Interviewer: The target is a DUF2442 domain-containing protein from Alphaproteobacteria: MSISAESVRFDQDQMWVSLSDGRVLGVPLAWFPRLMGASQAEREAVEISAFGLHWEGLDEDVSVAGLLSGRGDAGGIGGEAA

The starting binder is a nanobody: QVQLQESGGGLVQAGGSLRVSCAASGRTLSDYPSAWFRQAPGKEREFLAAMWPSGKEYYGDSVRGRFTISRDYAKNSVDLQLDGLRPEDTAVYYCAALQIIEDEDAISFFDYWGQGTQVTVSS

Predicted complex (target, then binder):
Amino acid sequence: MSISAESVRFDQDQMWVSLSDGRVLGVPLAWFPRLMGASQAEREAVEISAFGLHWEGLDEDVSVAGLLSGRGDAGGIGGEAA
Amino acid sequence: QVQLQESGGGLVQAGGSLRVSCAASGRTLSDYPSAWFRQAPGKEREFLAAMWPSGKEYYGDSVRGRFTISRDYAKNSVDLQLDGLRPEDTAVYYCAALQIIEDEDAISFFDYWGQGTQVTVSS
């Protein structure tokens, strides 16, 4: 029913999220400046849950469901994440 | 495909304000994640602010509290209000939007960019 994230990987310009339905979601890092500016270790310190992706050390959240709808809230992106 | 056109740039004195707008044609811009970036000569492109279809706003750390992103549904635009401008805010300001492209194996976001509008802040 719901598609969820299983893992994440990063290259220079993209975050790649492996999804529960076997597909891979590619997201441009430029839109996530806290992730763009983070070290590899900081990026890899992600909590993956049914609610999405959470980086406690960066105070960053990404909603996988939000990204997949193309219309939803991606969570706390940019500099506004609490 | 969405086409984006920025407007509202110009010359302003330090401490002043300016409003830049990003209009879209062919698509309802509020259905897409939209963002503003800027690029000064010799520098990398910098994220400023984004607005997601839910209405949630995100700001870069350097501009938080000074810039405000908003929508104008009647004009089909996403706007950025620039307050407290400083000479270091001088740049070309770019609008961008994301669209999802899906196939059987992957989901990719494709970003569309406008041509930019020049903002120049004099001391």

Where do they meet?

Designer: Numbering each chain sequentially, the binder's CDR3 loop pairs with the target strand around Val24 and Gly26. Framework and loop residues surround target Trp31, while CDR2 faces the target loop around Asp73. All structures and outcomes here are computed predictions, not measurements. Each design is compared with the reference, the best so far.

Interviewer: What about the binder with threonine in place of Asp31, isoleucine in place of Phe109 and glycine in place of Asp111?

Designer: It ranks worse, with no reliable placement. Phe109 lies against target Leu25, Val27, Pro28 and Leu67, so losing its ring may matter, though the changes aren't separated.

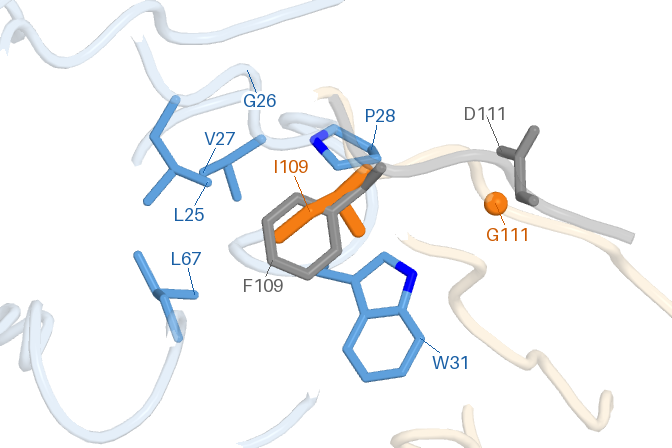
Isoleucine in place of Phe109 and glycine in place of Asp111 near target Leu25 and Trp31, with old side chains gray, new orange and target blue. Each close-up shows one of several predicted models, with close polar atoms joined by dashes; a bond that most other predictions lack is treated as absent in the text.

Interviewer: And arginine in place of Pro53, glutamine in place of Tyr58 and threonine in place of Asp103?

Designer: Together they are predicted to be harmless. Position 53 trades target Arg71 for Ser69 and Gly70, and position 58 moves its hydrogen bond from target Gly75 to Trp31. Gains and losses may cancel.

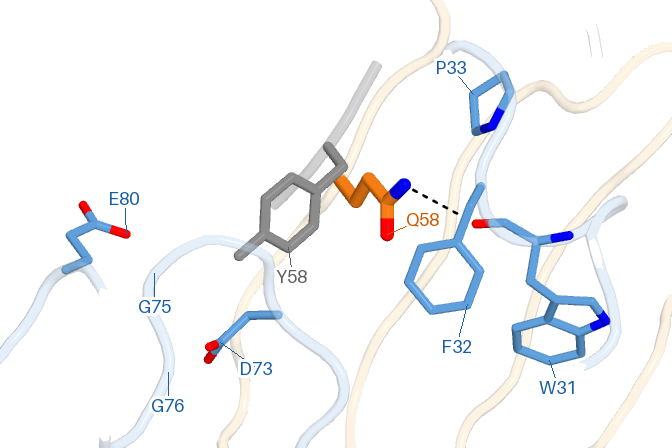
Glutamine in place of Tyr58, near target Trp31 and Gly75.

Interviewer: Proline in place of Ser54?

Designer: It ranks about the same. Either residue only grazes the target loop.

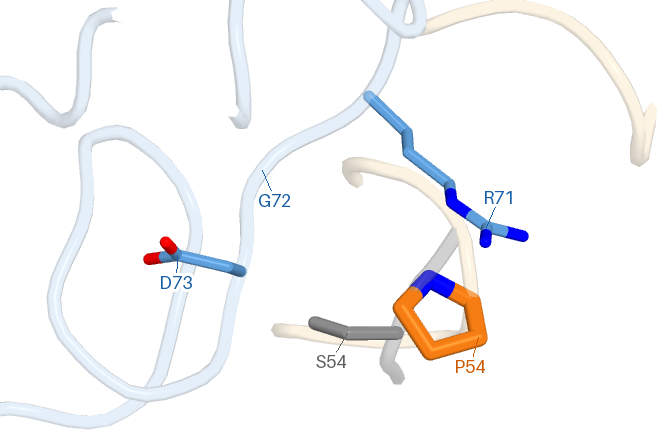
Proline in place of Ser54, near target Arg71 to Asp73.

Interviewer: Methionine in place of Leu98, with phenylalanine in place of Ala106?

Designer: Predicted binding is essentially unchanged. Met98 keeps target Trp31 and adds Pro28, and Phe106 rests on target Val24, but the extra contact brings no evident benefit.

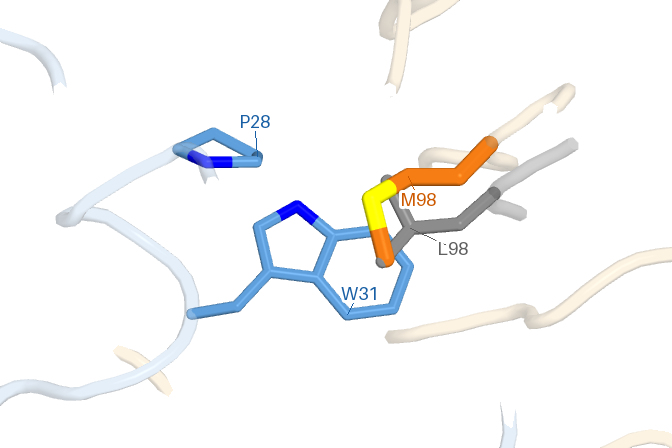
Methionine in place of Leu98, near target Pro28 and Trp31.

Interviewer: Serine in place of Ile107?

Designer: That is predicted to diminish binding, and the pose becomes uncertain. Ile107 sits against target Arg23, Leu25 and Leu68, a largely greasy patch that small, polar serine probably cannot cover.

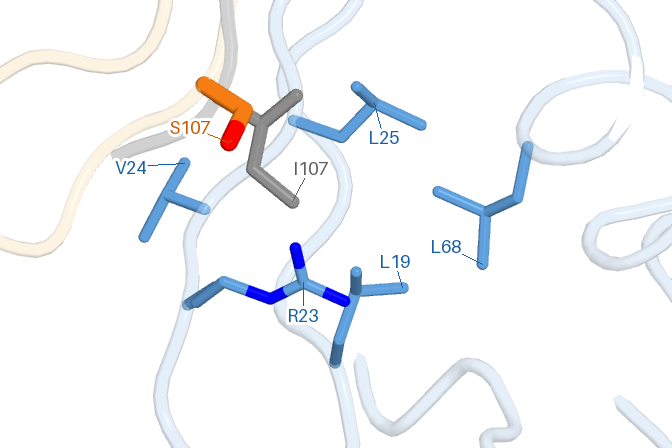
Serine in place of Ile107, near target Arg23, Leu25 and Leu68.

Interviewer: Tyrosine in place of Trp52, plus glutamate in place of Ala106?

Designer: The pair is inferior by the score. Trp52 leans on target Asp73 and Ala74, while Ala106 makes little contact. Without a dependable new structure, the cause stays open.

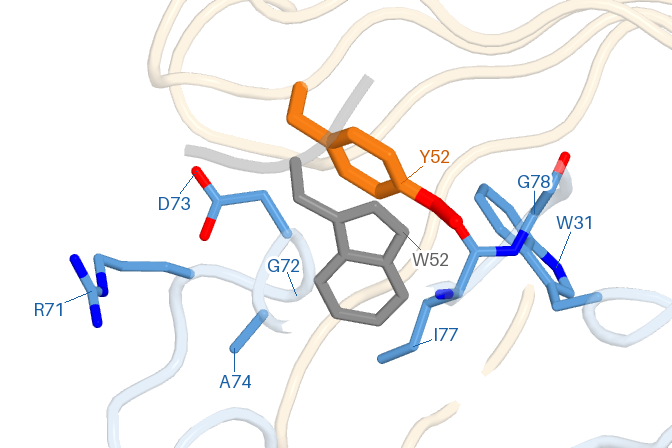
Tyrosine in place of Trp52, near target Asp73 and Ala74.

Interviewer: Isoleucine in place of Ser108?

Designer: This is predicted to bind far better, and replaces the starting design as the reference. Serine only brushes target Gly26, whereas isoleucine reaches target Trp16, plausibly shielding its ring from water. Binder Leu98 also gains target Pro28, while binder Ile100 leaves target Gly70.

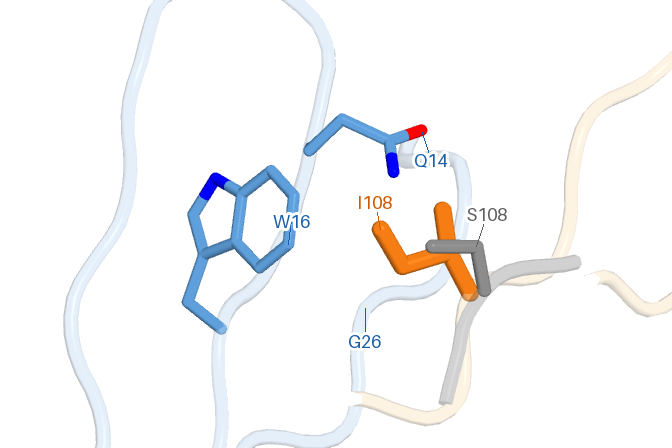
Isoleucine in place of Ser108, near target Trp16 and Gly26.

Interviewer: Valine in place of Ala97, aspartate in place of Glu104 and threonine in place of Ile108?

Designer: That design ranks worse. Positions 97 and 104 stay marginal. Threonine still meets target Trp16, but perhaps offers it too little nonpolar surface.

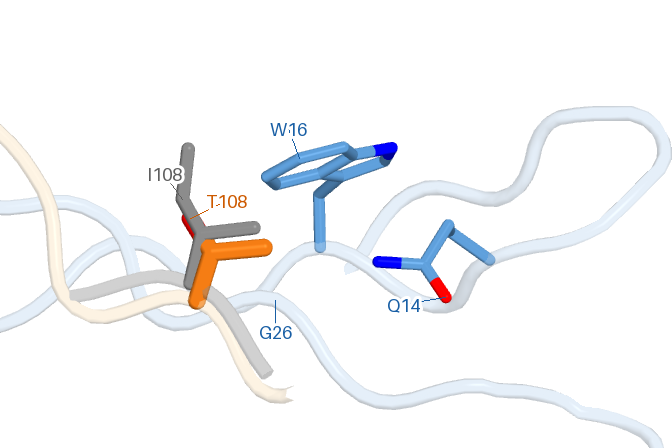
Threonine in place of Ile108, near target Trp16.

Interviewer: Phenylalanine in place of Leu98?

Designer: It is predicted to be very harmful, and no convincing complex emerges. Leucine fits against target Pro28 and Trp31. Since flexible methionine is tolerated in an earlier design, the rigid ring may be too bulky.

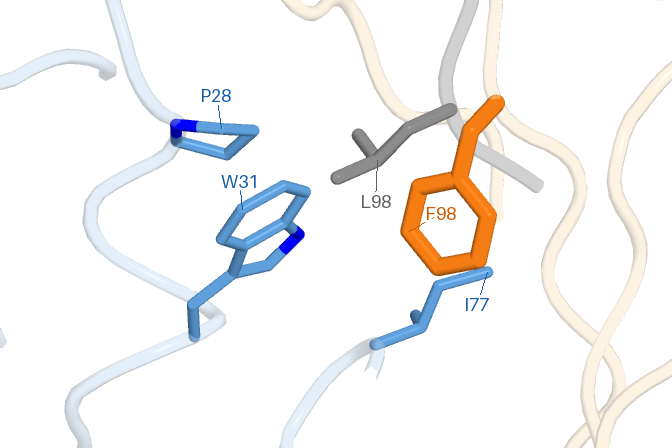
Phenylalanine in place of Leu98, near target Pro28 and Trp31.

Interviewer: Glutamine in place of Glu102, and valine in place of Phe109?

Designer: They rank far worse. The salt bridge to target Arg23 becomes a hydrogen bond. Valine touches target Pro28 but gives up Leu25, Val27, Leu67 and the backbone bond to Gly26. Either loss could matter.

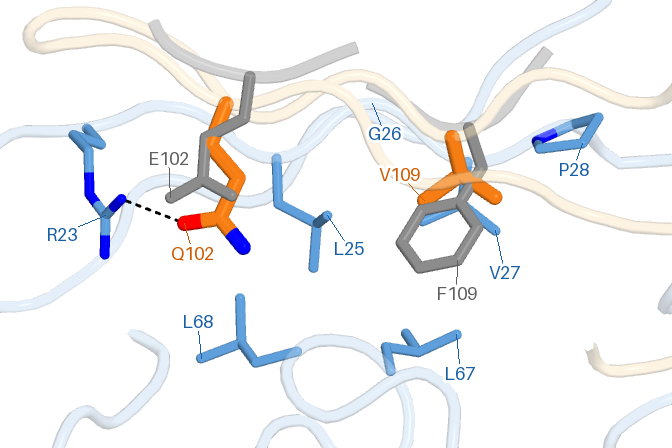
Valine in place of Phe109 and glutamine in place of Glu102, near target Leu25 and Arg23.

Interviewer: Aspartate in place of Glu57, and asparagine in place of Tyr59?

Designer: These are predicted to be harmless. Neither position holds a lasting target contact, before or after.

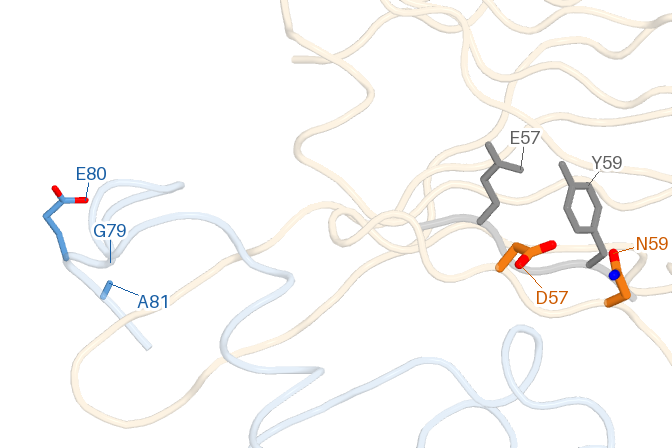
Asparagine in place of Tyr59 and aspartate in place of Glu57, with target Glu80.

Interviewer: Glutamate in place of Lys56, with asparagine in place of Ile107?

Designer: This is predicted to bind far worse. Position 56 stays off the interface. Asn107 hydrogen-bonds to target Arg23 but loses Leu25 and the backbone pairing with Val24 and Gly26. The binder shifts and its Glu102 salt bridge breaks, suggesting that isoleucine anchors the loop.

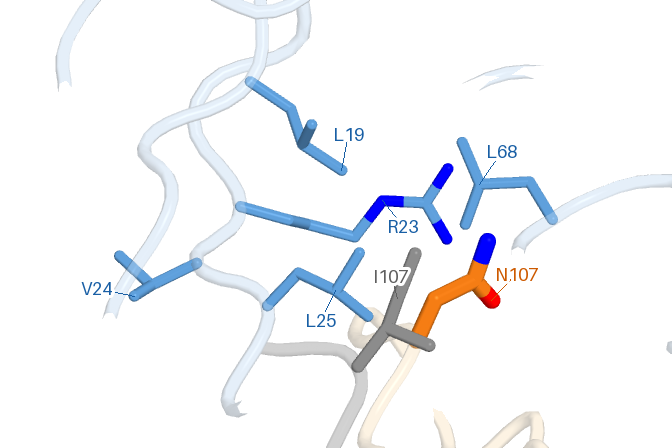
Asparagine in place of Ile107, near target Arg23 to Leu25.

Interviewer: Tyrosine in place of Ala50, and histidine in place of Tyr58?

Designer: The design ranks worse. Tyr50 only skims target Trp31 and Glu80, and His58 loses a faint contact with target Gly76. The binder moves, possibly to accommodate the larger residue at 50.

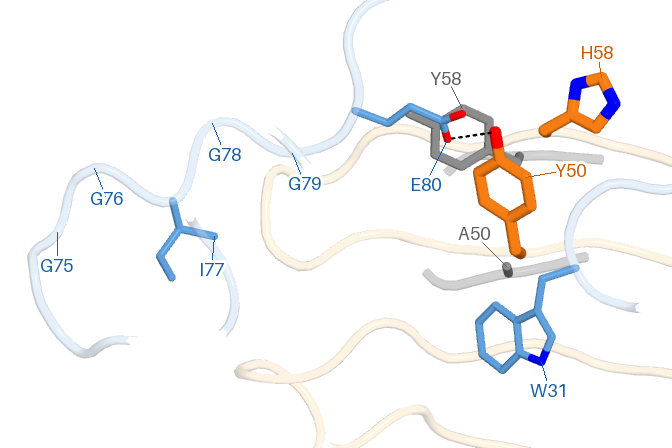
Histidine in place of Tyr58 and tyrosine in place of Ala50, near target Gly76 and Trp31.

Interviewer: Tyrosine in place of Glu102, plus serine in place of Asp105?

Designer: That is far inferior by the score. Ser105 keeps the backbone bond to target Val24, but Tyr102 cannot form the salt bridge to target Arg23. Lost charge is a likely cause, though both changes remove an acid.

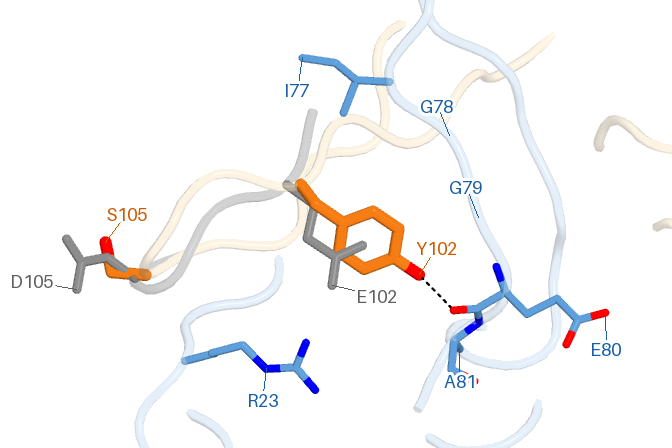
Serine in place of Asp105 and tyrosine in place of Glu102, near target Arg23.

Interviewer: Glutamate in place of Ile107, and serine in place of Phe109?

Designer: They are predicted to diminish binding sharply, leaving the placement unresolved. Both original side chains cover target Leu25, and polar replacements presumably suit that surface poorly.

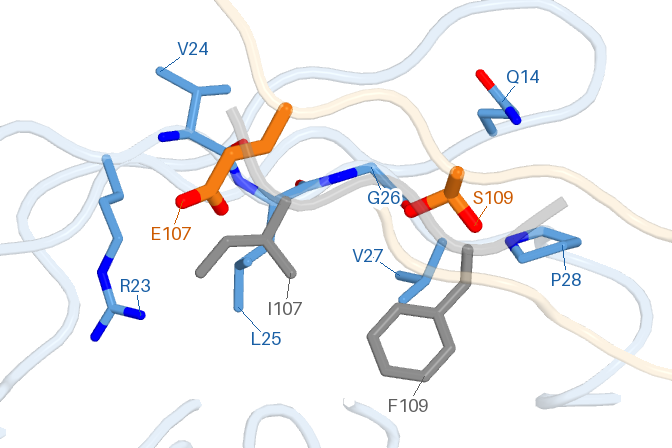
Glutamate in place of Ile107 and serine in place of Phe109, near target Leu25 and Val27.

Interviewer: Tyrosine in place of Ala96?

Designer: It ranks far worse, without a trustworthy pose. Alanine just reaches target Trp31, so a large ring may crowd the space that tryptophan occupies.

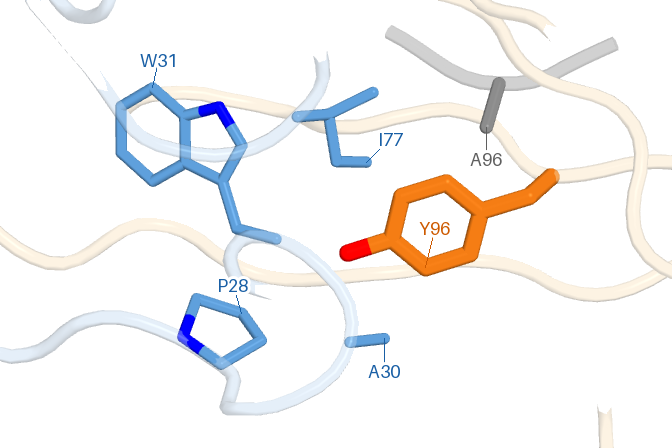
Tyrosine in place of Ala96, near target Trp31.

Interviewer: Histidine in place of Trp52, with tryptophan in place of Pro53?

Designer: The pair is predicted to bind worse. Position 52 loses target Leu67 and Ala74, while Trp53 picks up target Leu67 and Gly70 as the binder shifts. The relocated ring apparently doesn't compensate.

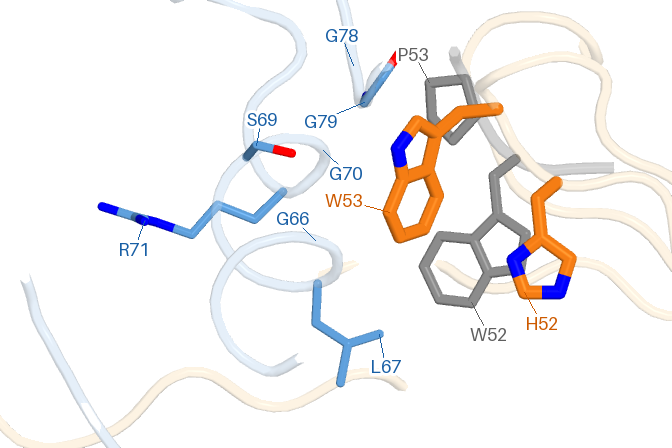
Tryptophan in place of Pro53 and histidine in place of Trp52, near target Leu67 and Gly70.

Interviewer: Tyrosine in place of Ala106, and lysine in place of Phe110?

Designer: They are predicted to be helpful, and both join the reference. Alanine scarcely reaches the target, whereas tyrosine covers its Trp16 and Val24. The earlier phenylalanine rests only on Val24, so reaching Trp16 may matter. Position 110 has no stable contact either way, but could contribute indirectly.

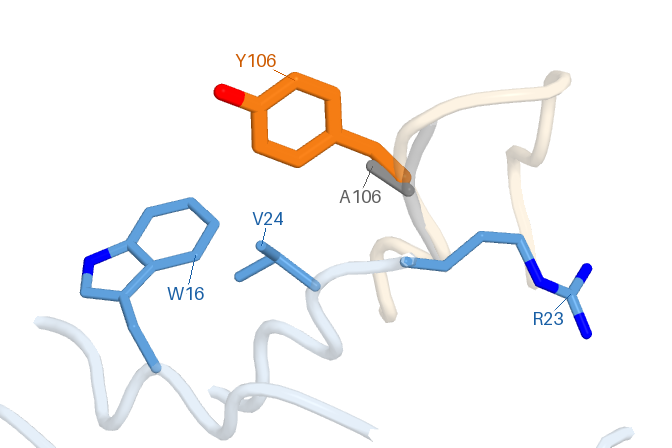
Tyrosine in place of Ala106, near target Trp16 and Val24.

Interviewer: Phenylalanine in place of Asp31, lysine in place of Ile100 and serine in place of Asp103?

Designer: This combination is predicted to boost binding and becomes the reference. Phe31 and Lys100 both meet target Arg71, where their predecessors lack steady contact, and the lysine hydrogen-bonds to the backbone of target Leu68 and Gly70. Position 103 remains peripheral, while binder Trp52 and Ser54 gain contacts. No single change can take the credit.

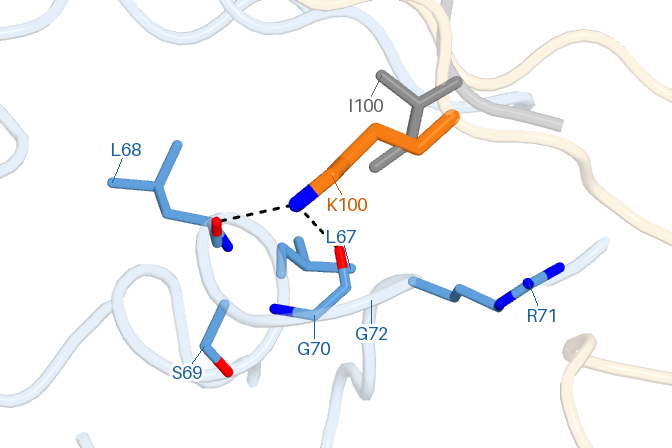
Lysine in place of Ile100, near target Leu68, Gly70 and Arg71.

Interviewer: Which design is best overall?

Designer: That one, which ranks far better than the start and has a confidently modelled interface. It carries Phe31, Lys100, Ser103, Tyr106, Ile108 and Lys110: QVQLQESGGGLVQAGGSLRVSCAASGRTLSFYPSAWFRQAPGKEREFLAAMWPSGKEYYGDSVRGRFTISRDYAKNSVDLQLDGLRPEDTAVYYCAALQKIESEDYIIFKDYWGQGTQVTVSS

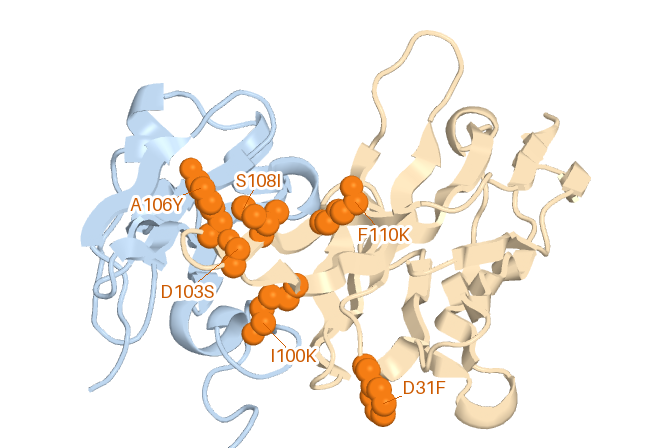
The final complex, with target pale blue, binder pale orange and side chains that differ from the start as orange spheres.

Interviewer: What does this target want from a binder?

Designer: The predictions favor a CDR3 that pairs its backbone with target Val24 and Gly26 and covers the surrounding nonpolar surface: Ile107 and Phe109 over target Leu25, and Ile108 and Tyr106 over target Trp16. Of the gains, only Ile108's is isolated.

Around that core, they appear to favor an acid at binder position 102 for target Arg23, Lys100 and Phe31 near target Arg71, and tryptophan at binder position 52. Binder Phe37 and Phe47 cradle target Trp31, and binder Asp61 pairs with target Arg34, though no design varies them. The predictions argue against polar residues at binder position 107, smaller ones at 109, and rings at 96 or 98, where target Trp31 seems to need room.